# Fitting a nanobody to an XRE-family regulator

How can a binder cover a surface that is both greasy and charged? The target, a transcriptional regulator with an XRE-family HTH domain from Hyphomicrobiales, offers a helical face bearing lysine and glutamates, beside loops that mix hydrophobic residues with more glutamate. Burying nonpolar atoms is favorable, but stripping water from a charge has a cost that new interactions must repay.

Every structure and effect described here comes from computation, and none from measured binding.

Target sequence: MLQANQIRAARALLNWSQSELVEKTGLSLTTVRRMEDEKIGPERSSAGNVATVTKVLEEAGILFLEAGHAIEGGPGVRMVK

Starting nanobody: DVQLVESGGGLVQPGGSLRLSCAASGRSISDSTMGWFRQAPGKAREFVVAIFSGGLTVDAVSLEGRFTISRDNAKNTVYLQINSLRPEDTAVYYCASREYYYGGSALNPRNYDYWGQGTLVTVSS

Computed backbone of the complex, before any changes:
């Protein structure tokens, strides 16, 4: 499941503002802010909005990872737990 | 439903090449992430390569760039080009399509929704 901190981290790796994510996804700034909010997150967004954000970030070169999964790709960071 | 049928497997010599095909039917794959996975006897299914809907690809680093995915949207088909084959590449190769995008990894077979029955590649030792 996509998490708010993953969206913020992906934007940081791409050097994107929230406005750039808005432009690429076609979602509202309010929607992007809610998906990135730690207390709300993408879990409360529609499946369509989550899919749109996921696809946009993947097409820009983000490889999402599950916890504990082996990393393939370029430089990155991850939480210990 | 998407139905996927792999073909092109067979017996090859080390150092050889093969091209596998995965013909999709039932739905266009132009908007799907497509992946190739493989499973050697007694081992878990492992990631080989994937192609995102926009054409960006990701491959398993351990395979040293020997595996290349491509897609022909007009034929609704994806391909796997395998070069410099080694005995350890012996496996059943599976094509898969990803239809649900929850932020799960393209490397993880659990995130793929439709699978072919596989095609066997045997590299003689």
């Amino acid at each position: 499941m996509l998490q708010a901190n993953q969206i913020r981290a992906a934007r940081a790796l791409l050097n994107w503002s929230q406005s750039e994510l808005v432009e690429k996804t076609g979602l509202s700034l309010t929607t992007v802010r809610r998906m990135e909010d730690e207390k709300i997150g993408p879990e409360r967004s529609s499946a369509g909005n989550v899919a749109t954000v996921t696809k946009v970030l993947e097409e820009a070169g983000i490889l999402f990872l599950e916890a504990g999964h082996a990393i393939e790709g370029g430089p990155g960071v991850r939480m210990v737990k | 439903d998407v139905q996927l049928v792999e073909s092109g497997g067979g017996l090859v010599q080390p150092g050889g090449s093969l091209r596998l095909s995965c013909a999709a039917s039932g739905r266009s794959i132009s908007d799907s992430t497509m992946g190739w996975f493989r499973q050697a006897p007694g081992k878990a299914r492992e990631f080989v390569v994937a192609i995102f809907s926009g054409g960006l690809t990701v491959d398993a680093v351990s395979l040293e760039g020997r595996f290349t995915i491509s897609r022909d949207n007009a034929k609704n088909t994806v391909y796997l080009q395998i070069n410099s084959l080694r005995p350890e590449d012996t496996a059943v190769y599976y094509c898969a399509s990803r239809e649900y995008y929850y932020g799960g990894s393209a490397l993880n077979p659990r995130n793929y929704d439709y699978w072919g029955q596989g095609t066997l590649v045997t590299v003689s030792s």

Numbering runs sequentially along each chain, not by an antibody scheme. Each variant is built from and compared with the incumbent, the best design so far.

Initially, the binder's Arg98 forms a salt bridge with target Glu58, while its Ser53 and Gly54 hydrogen-bond to target Glu59. CDR3 stretches from the helix across to the loops.

## L56R and Y102R

The predicted effect of these substitutions is neutral, and the incumbent stays. In CDR2, Leu56 only grazes the target, whereas Arg56 hydrogen-bonds to target Glu59 and lies against Gly61. In CDR3, Arg102 keeps the backbone hydrogen bond to target Leu2 and adds contact with Met1. The added contacts bring no net gain, perhaps because arginine is costly to desolvate and immobilize.

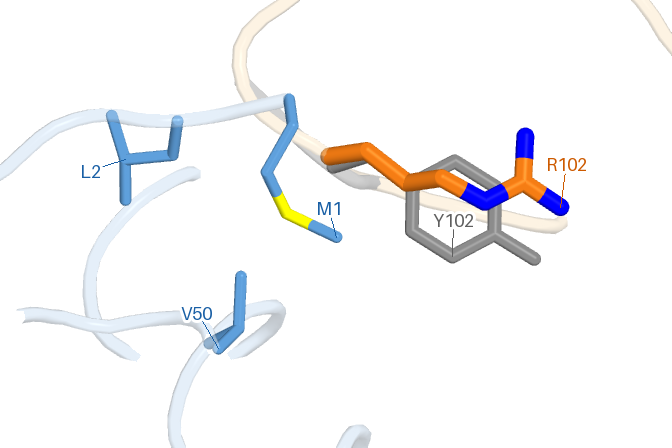
Y102R near target Met1, Leu2 and Val50, with the old side chain gray, the new one orange and target residues blue. The close-ups each come from a single predicted structure, whose polar contacts are dashed; the description keeps to bonds found in a majority of the models.

## S105G and L107Y

This CDR3 pair has a negative predicted effect. In the incumbent, Ser105 hydrogen-bonds to target Glu66 and the backbone of Phe64, and Leu107 rests on target Leu63. The variant cannot be placed reliably. Glycine removes a hydroxyl and may loosen the loop, but the two changes cannot be separated.

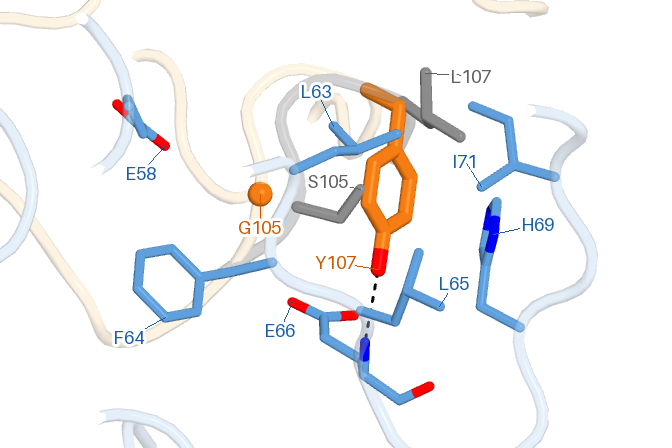
L107Y and S105G beside target Leu63, Phe64, Leu65, Glu66 and His69.

## S53L, G54E and L107S

Here the predicted effect is strongly negative. No dependable binding mode emerges, so explanations rest on the old contacts. Leucine cannot replace the side-chain hydrogen bond from Ser53 to target Glu59, Glu54 could bring a like charge near that same glutamate, and Ser107 offers little nonpolar surface to target Leu63.

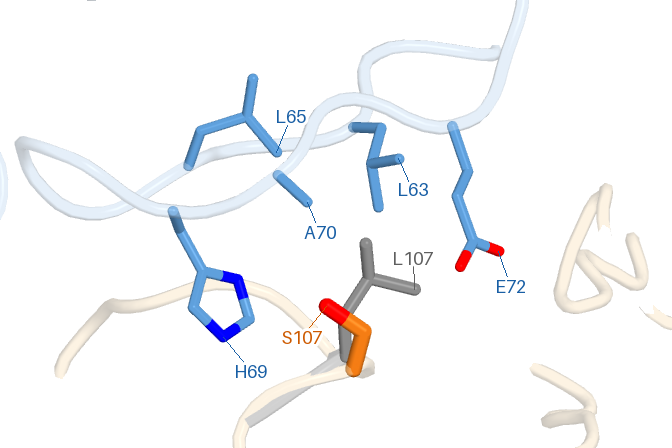
L107S near target Leu63, Leu65 and His69, with the variant laid onto the earlier design's pose.

## Y102K and L107I

Together, these give a negative predicted effect and an uncertain pose. Tyr102 bonds to target Leu2 through its backbone, which lysine could also do, and isoleucine is about as hydrophobic as the leucine facing target Leu63. The old contacts do not explain the loss.

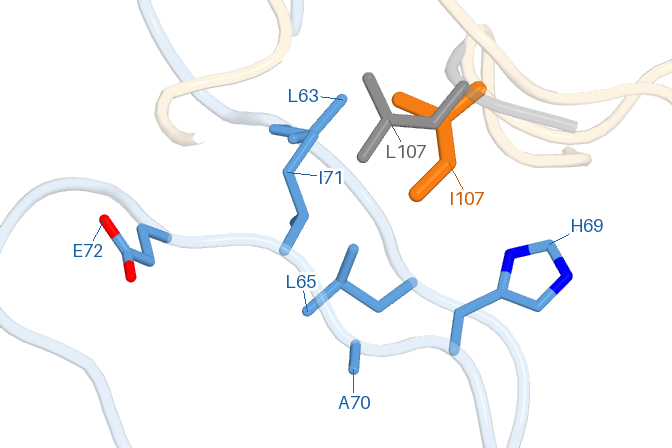
L107I alongside target Leu63, Leu65, His69 and Ile71.

## S53P, L56G and Y102F

The predicted effect is large and negative, and the model settles on no trustworthy complex. Proline lacks both the hydroxyl and the backbone NH of Ser53, a hydrogen-bond partner of target Glu59. That is a plausible cause, although the variant also strips the side chain from binder position 56 and the hydroxyl from Tyr102.

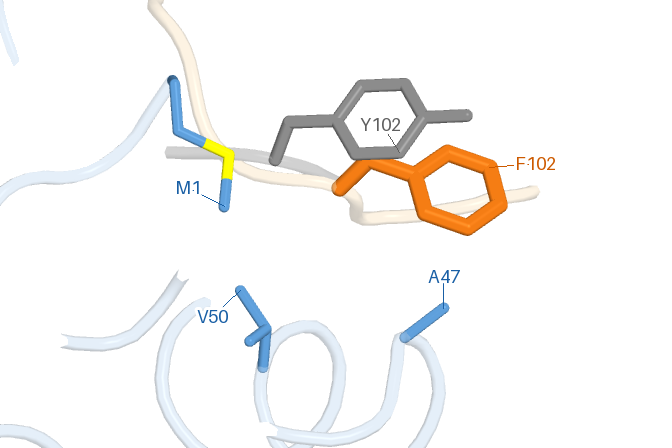
Y102F near target Met1, Ala47 and Val50.

## S105Y and A106S

For this CDR3 pair the predicted effect is positive, and the variant becomes the incumbent. Where Ser105 makes hydrogen bonds to target Phe64 and Glu66, Tyr105 spreads across Met1, Leu2, Gln6, Phe64, Leu65 and Glu66, hydrogen-bonding to Gln6 and the Met1 backbone. Ser106 brushes target Glu58 and Leu63, while alanine had no lasting contact.

The pose also shifts. Binder Tyr102 reaches target Ala47 and binder Leu107 reaches His69. The backbone bonds from Ser53 and Gly54 to target Glu59 disappear, as does the bond from Asn111 to target Glu66. Broader packing may outweigh these losses, though this comparison alone cannot divide the credit.

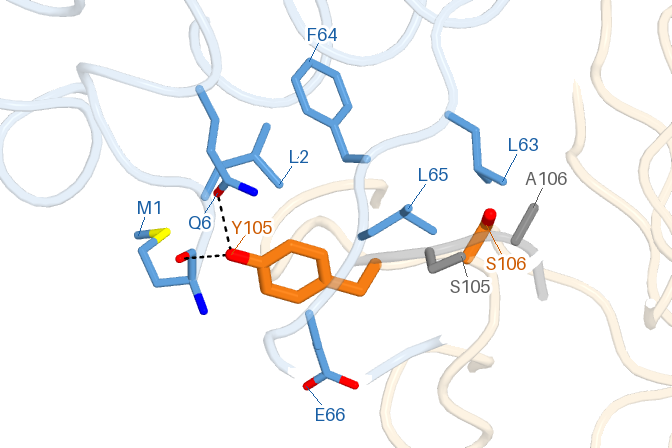
S105Y and A106S among target Met1, Leu2, Gln6, Leu63, Phe64, Leu65 and Glu66.

## D31G

This CDR1 substitution is predicted to be neutral, so it is not retained. Both Asp31 and Gly31 hydrogen-bond to target Lys55 through the backbone, which suggests that the side chain contributes little.

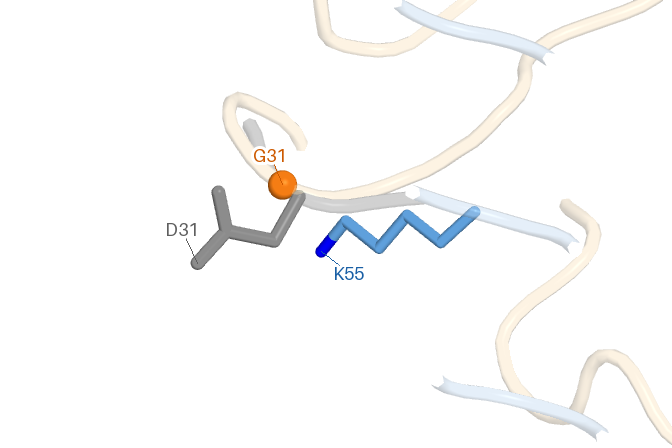
D31G next to target Lys55.

## Y105S

Restoring serine has a strongly negative predicted effect. The ring that spans the target's N-terminus and its Phe64 to Glu66 stretch is gone, and the pose becomes unreliable. Since Ser106 remains, this variant isolates Tyr105 and shows that the incumbent depends on it.

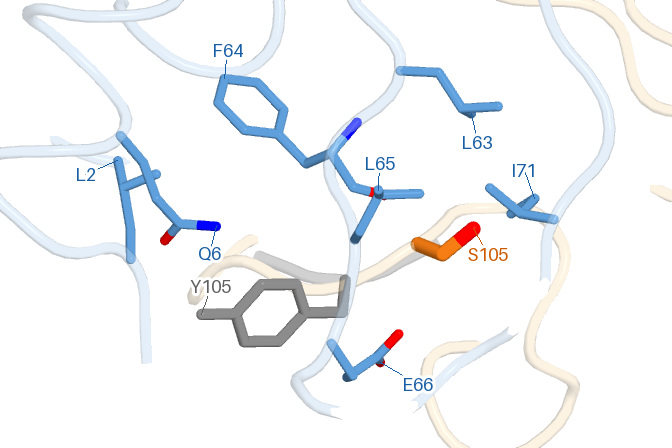
Y105S facing target Leu2, Gln6, Phe64, Leu65 and Glu66.

## Y101G, Y102W and L107E

These CDR3 substitutions have a negative predicted effect. Tyr101 lies against target Ala51 and Lys55, but glycine scarcely reaches Ala51. Despite its size, Trp102 makes less contact with target Ala47 than tyrosine does. Glu107 gives up target Leu63, keeps His69, and gains Ile71 and a hydrogen bond to the Glu66 backbone.

Elsewhere, binder Phe47 meets target Ile71, and binder Asp59 forms a backbone bond with target Glu72, bringing like charges together. Lost packing and repulsion could both contribute.

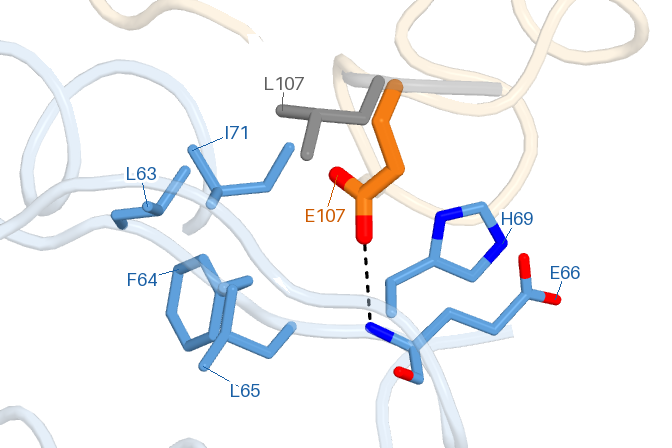
L107E beside target Leu63, Glu66, His69 and Ile71.

## S53N, G54L and Y102F

A large negative effect is predicted, with no credible pose. In the incumbent, Ser53 still hydrogen-bonds to target Glu59, Gly54 sits at the edge of that residue, and Tyr102 contacts target Ala47. Asparagine can donate a hydrogen bond but has a different reach, and leucine may crowd the CDR2 turn. Neither explanation is tested alone.

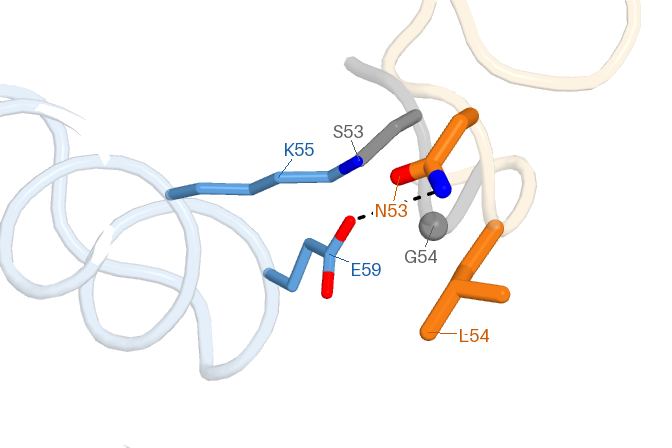
S53N and G54L near target Lys55 and Glu59.

## D59T, Y101F and G104V

The combined predicted effect is positive, and all three pass into a new incumbent. In CDR3, Phe101 keeps the tyrosine's contacts with target Ala51 and Lys55 and adds Thr54 and Glu58. Val104 nestles against target Met1, Leu2 and Phe64, a nonpolar cluster that glycine hardly engages. In CDR2, Thr59 skims target Ile71 just as aspartate does, but removes a negative charge near an acidic surface.

Binder Thr33 gains a hydrogen bond to target Glu58, while Asp31 loses its bond to target Lys55 and Tyr105 releases target Met1. Better nonpolar burial is a reasonable explanation, with each substitution's share unknown.

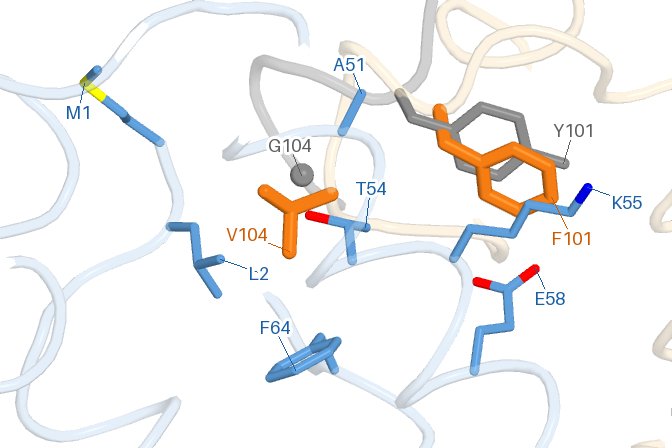
Y101F and G104V against target Met1, Leu2, Ala51, Thr54, Lys55, Glu58 and Phe64.

## Y105S in the Val104 background

The predicted effect is again strongly negative. Tyr105 now covers target Phe64, Leu65 and Glu66, and with serine the binder has no well-defined placement. The neighboring valine apparently cannot make up for the ring.

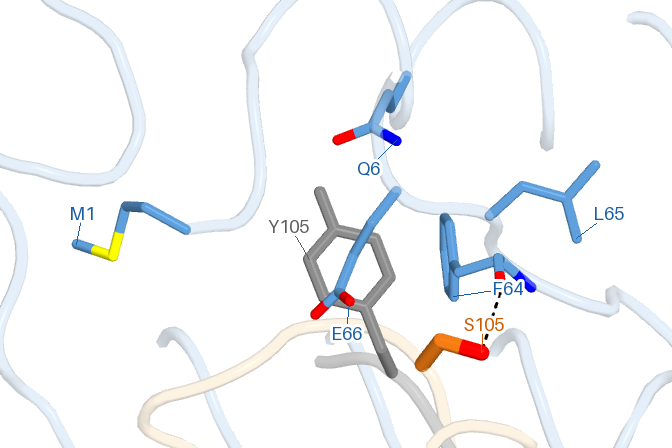
Y105S near target Gln6, Phe64, Leu65 and Glu66.

## R98T and S106Q

This CDR3 pair is predicted to have a large negative effect, and its pose is unresolved. Threonine is too short and lacks the charge to replace the salt bridge from Arg98 to target Glu58. Glutamine adds bulk where Ser106 lightly touches target Glu58 and Leu63. The salt bridge is the obvious suspect, but it is not isolated.

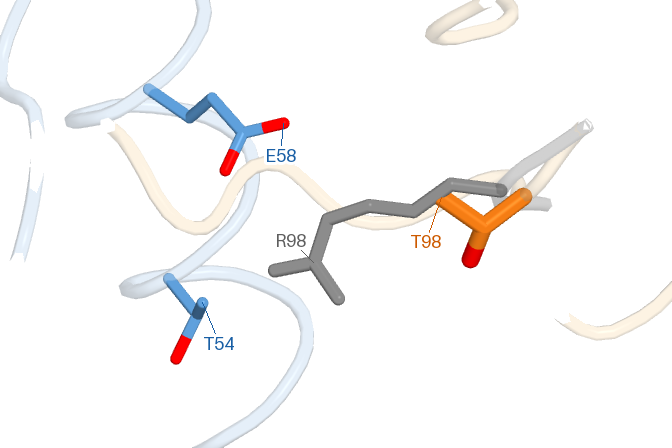
R98T near target Thr54 and Glu58, with the variant laid onto the earlier design's pose.

## G103D and S106A

These substitutions yield a strongly negative predicted effect and no convincing complex. Gly103 makes only slight contact with target Thr54, as Ser106 does with Glu58 and Leu63, so lost contacts explain little. Aspartate may strain the CDR3 backbone or repel target Glu58, and the missing serine hydroxyl may also matter.

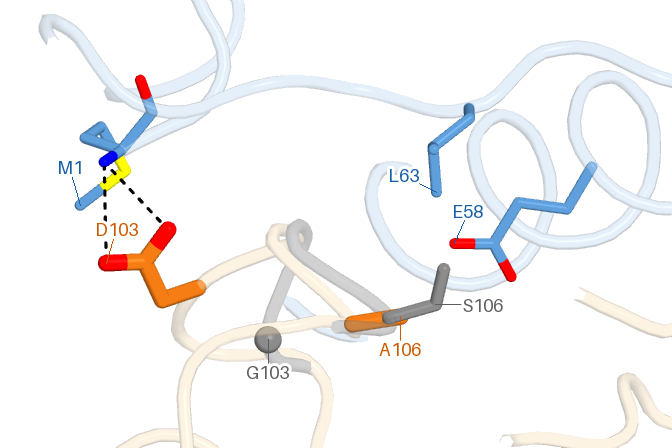
G103D and S106A near target Met1, Glu58 and Leu63.

## L107Y and R110K

With this CDR3 pair the predicted effect is positive, and both are carried forward. Leu107 contacts target Leu63, His69 and Ile71. Tyr107 keeps the latter two, adds Leu65 and Glu66, and hydrogen-bonds to both the backbone and side chain of Glu66. Position 110 has no persistent target contact with either residue.

Binder Phe47 and Val58 gain contacts with target Ile71 and Leu63, respectively, while Asn108 loses its bond to target Glu66. Tyrosine's mix of ring and hydroxyl plausibly suits this loop, though R110K cannot be excluded. L107Y fared worse alongside S105G, so its value probably depends on its neighbors.

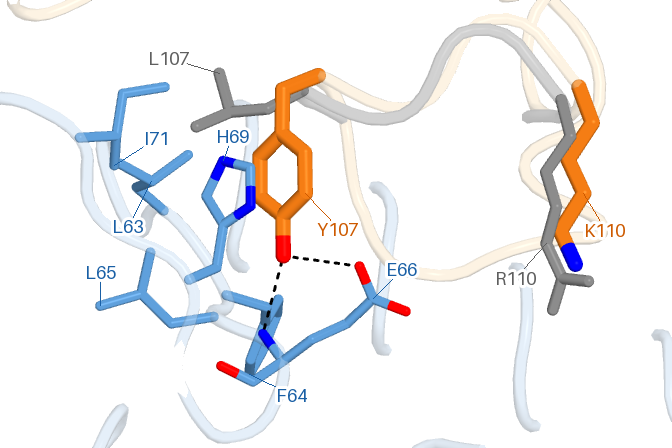
L107Y and R110K, with target Leu63, Leu65, Glu66, His69 and Ile71.

## L56F

Alone, this CDR2 substitution has a positive predicted effect and gives the new incumbent. Leu56 only skirts target Ala60 and Gly61, whereas Phe56 lies against both. Such small residues leave the backbone accessible, which probably suits a flat ring.

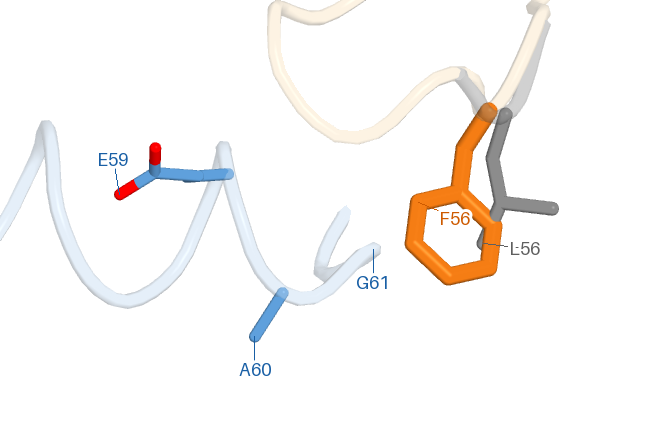
L56F beside target Glu59, Ala60 and Gly61.

## F101V

The predicted effect is strongly negative. Phe101 spans target Ala51, Lys55 and Glu58, while valine contacts only Ala51 and Thr54. Binder Thr33 loses its bond to target Glu58, and Phe52 leaves target Gly61. Asp31 moves away from the like charge of target Glu59, and the bonds from Asp31 to target Lys55 and Tyr105 to target Met1 return, yet these do not compensate. Hydrophobicity alone seems insufficient without the ring's reach.

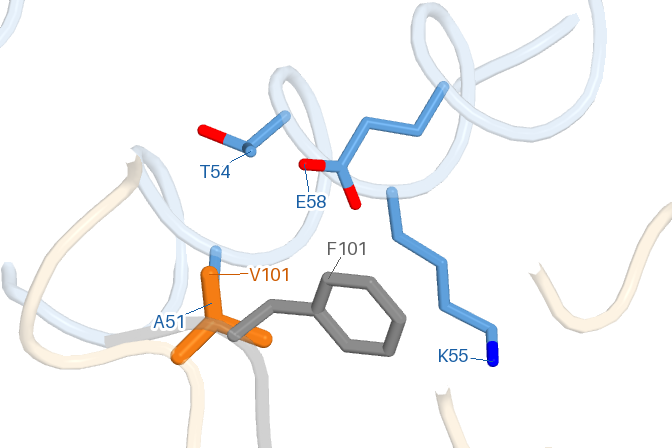
F101V facing target Ala51, Thr54, Lys55 and Glu58.

## The resulting design

The best design overall is the incumbent carrying L56F, D59T, Y101F, G104V, S105Y, A106S, L107Y and R110K. Its predicted effect relative to the start is strongly positive, and its interface is modelled with confidence.

Final sequence: DVQLVESGGGLVQPGGSLRLSCAASGRSISDSTMGWFRQAPGKAREFVVAIFSGGFTVTAVSLEGRFTISRDNAKNTVYLQINSLRPEDTAVYYCASREYFYGVYSYNPKNYDYWGQGTLVTVSS

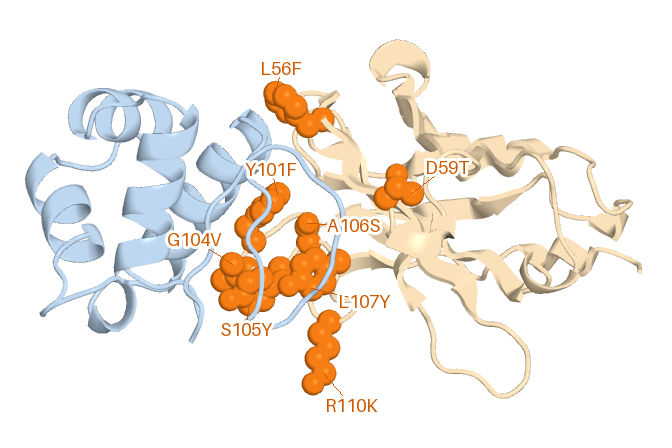
The whole final complex, with the target pale blue, the binder pale orange and side chains that differ from the start as orange spheres.

## What this target wants from a binder

The predictions favor broad aromatic contacts. The clearest evidence, from single substitutions, supports Tyr105 over target Phe64 to Glu66, Phe101 along the helix at target Ala51, Lys55 and Glu58, and Phe56 over target Ala60 and Gly61. Combined substitutions also support a compact hydrophobe at binder position 104, against target Met1, Leu2 and Phe64, and a hydrogen-bonding aromatic at 107, beside target Glu66 and His69.

Around this packing, the favored design supplies partners for the helix's glutamates: Arg98 and Thr33 for target Glu58, and Ser53 for target Glu59. Like charges persist between binder Asp31 and target Glu59, and between binder Glu64 and target Glu72, so some are tolerated.

Above all, the predictions argue against shrinking the rings at 101 and 105. Less directly, since these changes come only in combinations, they discourage replacing Arg98 or Ser53, enlarging Gly54 or Gly103, and adding acidic side chains opposite this glutamate-rich surface.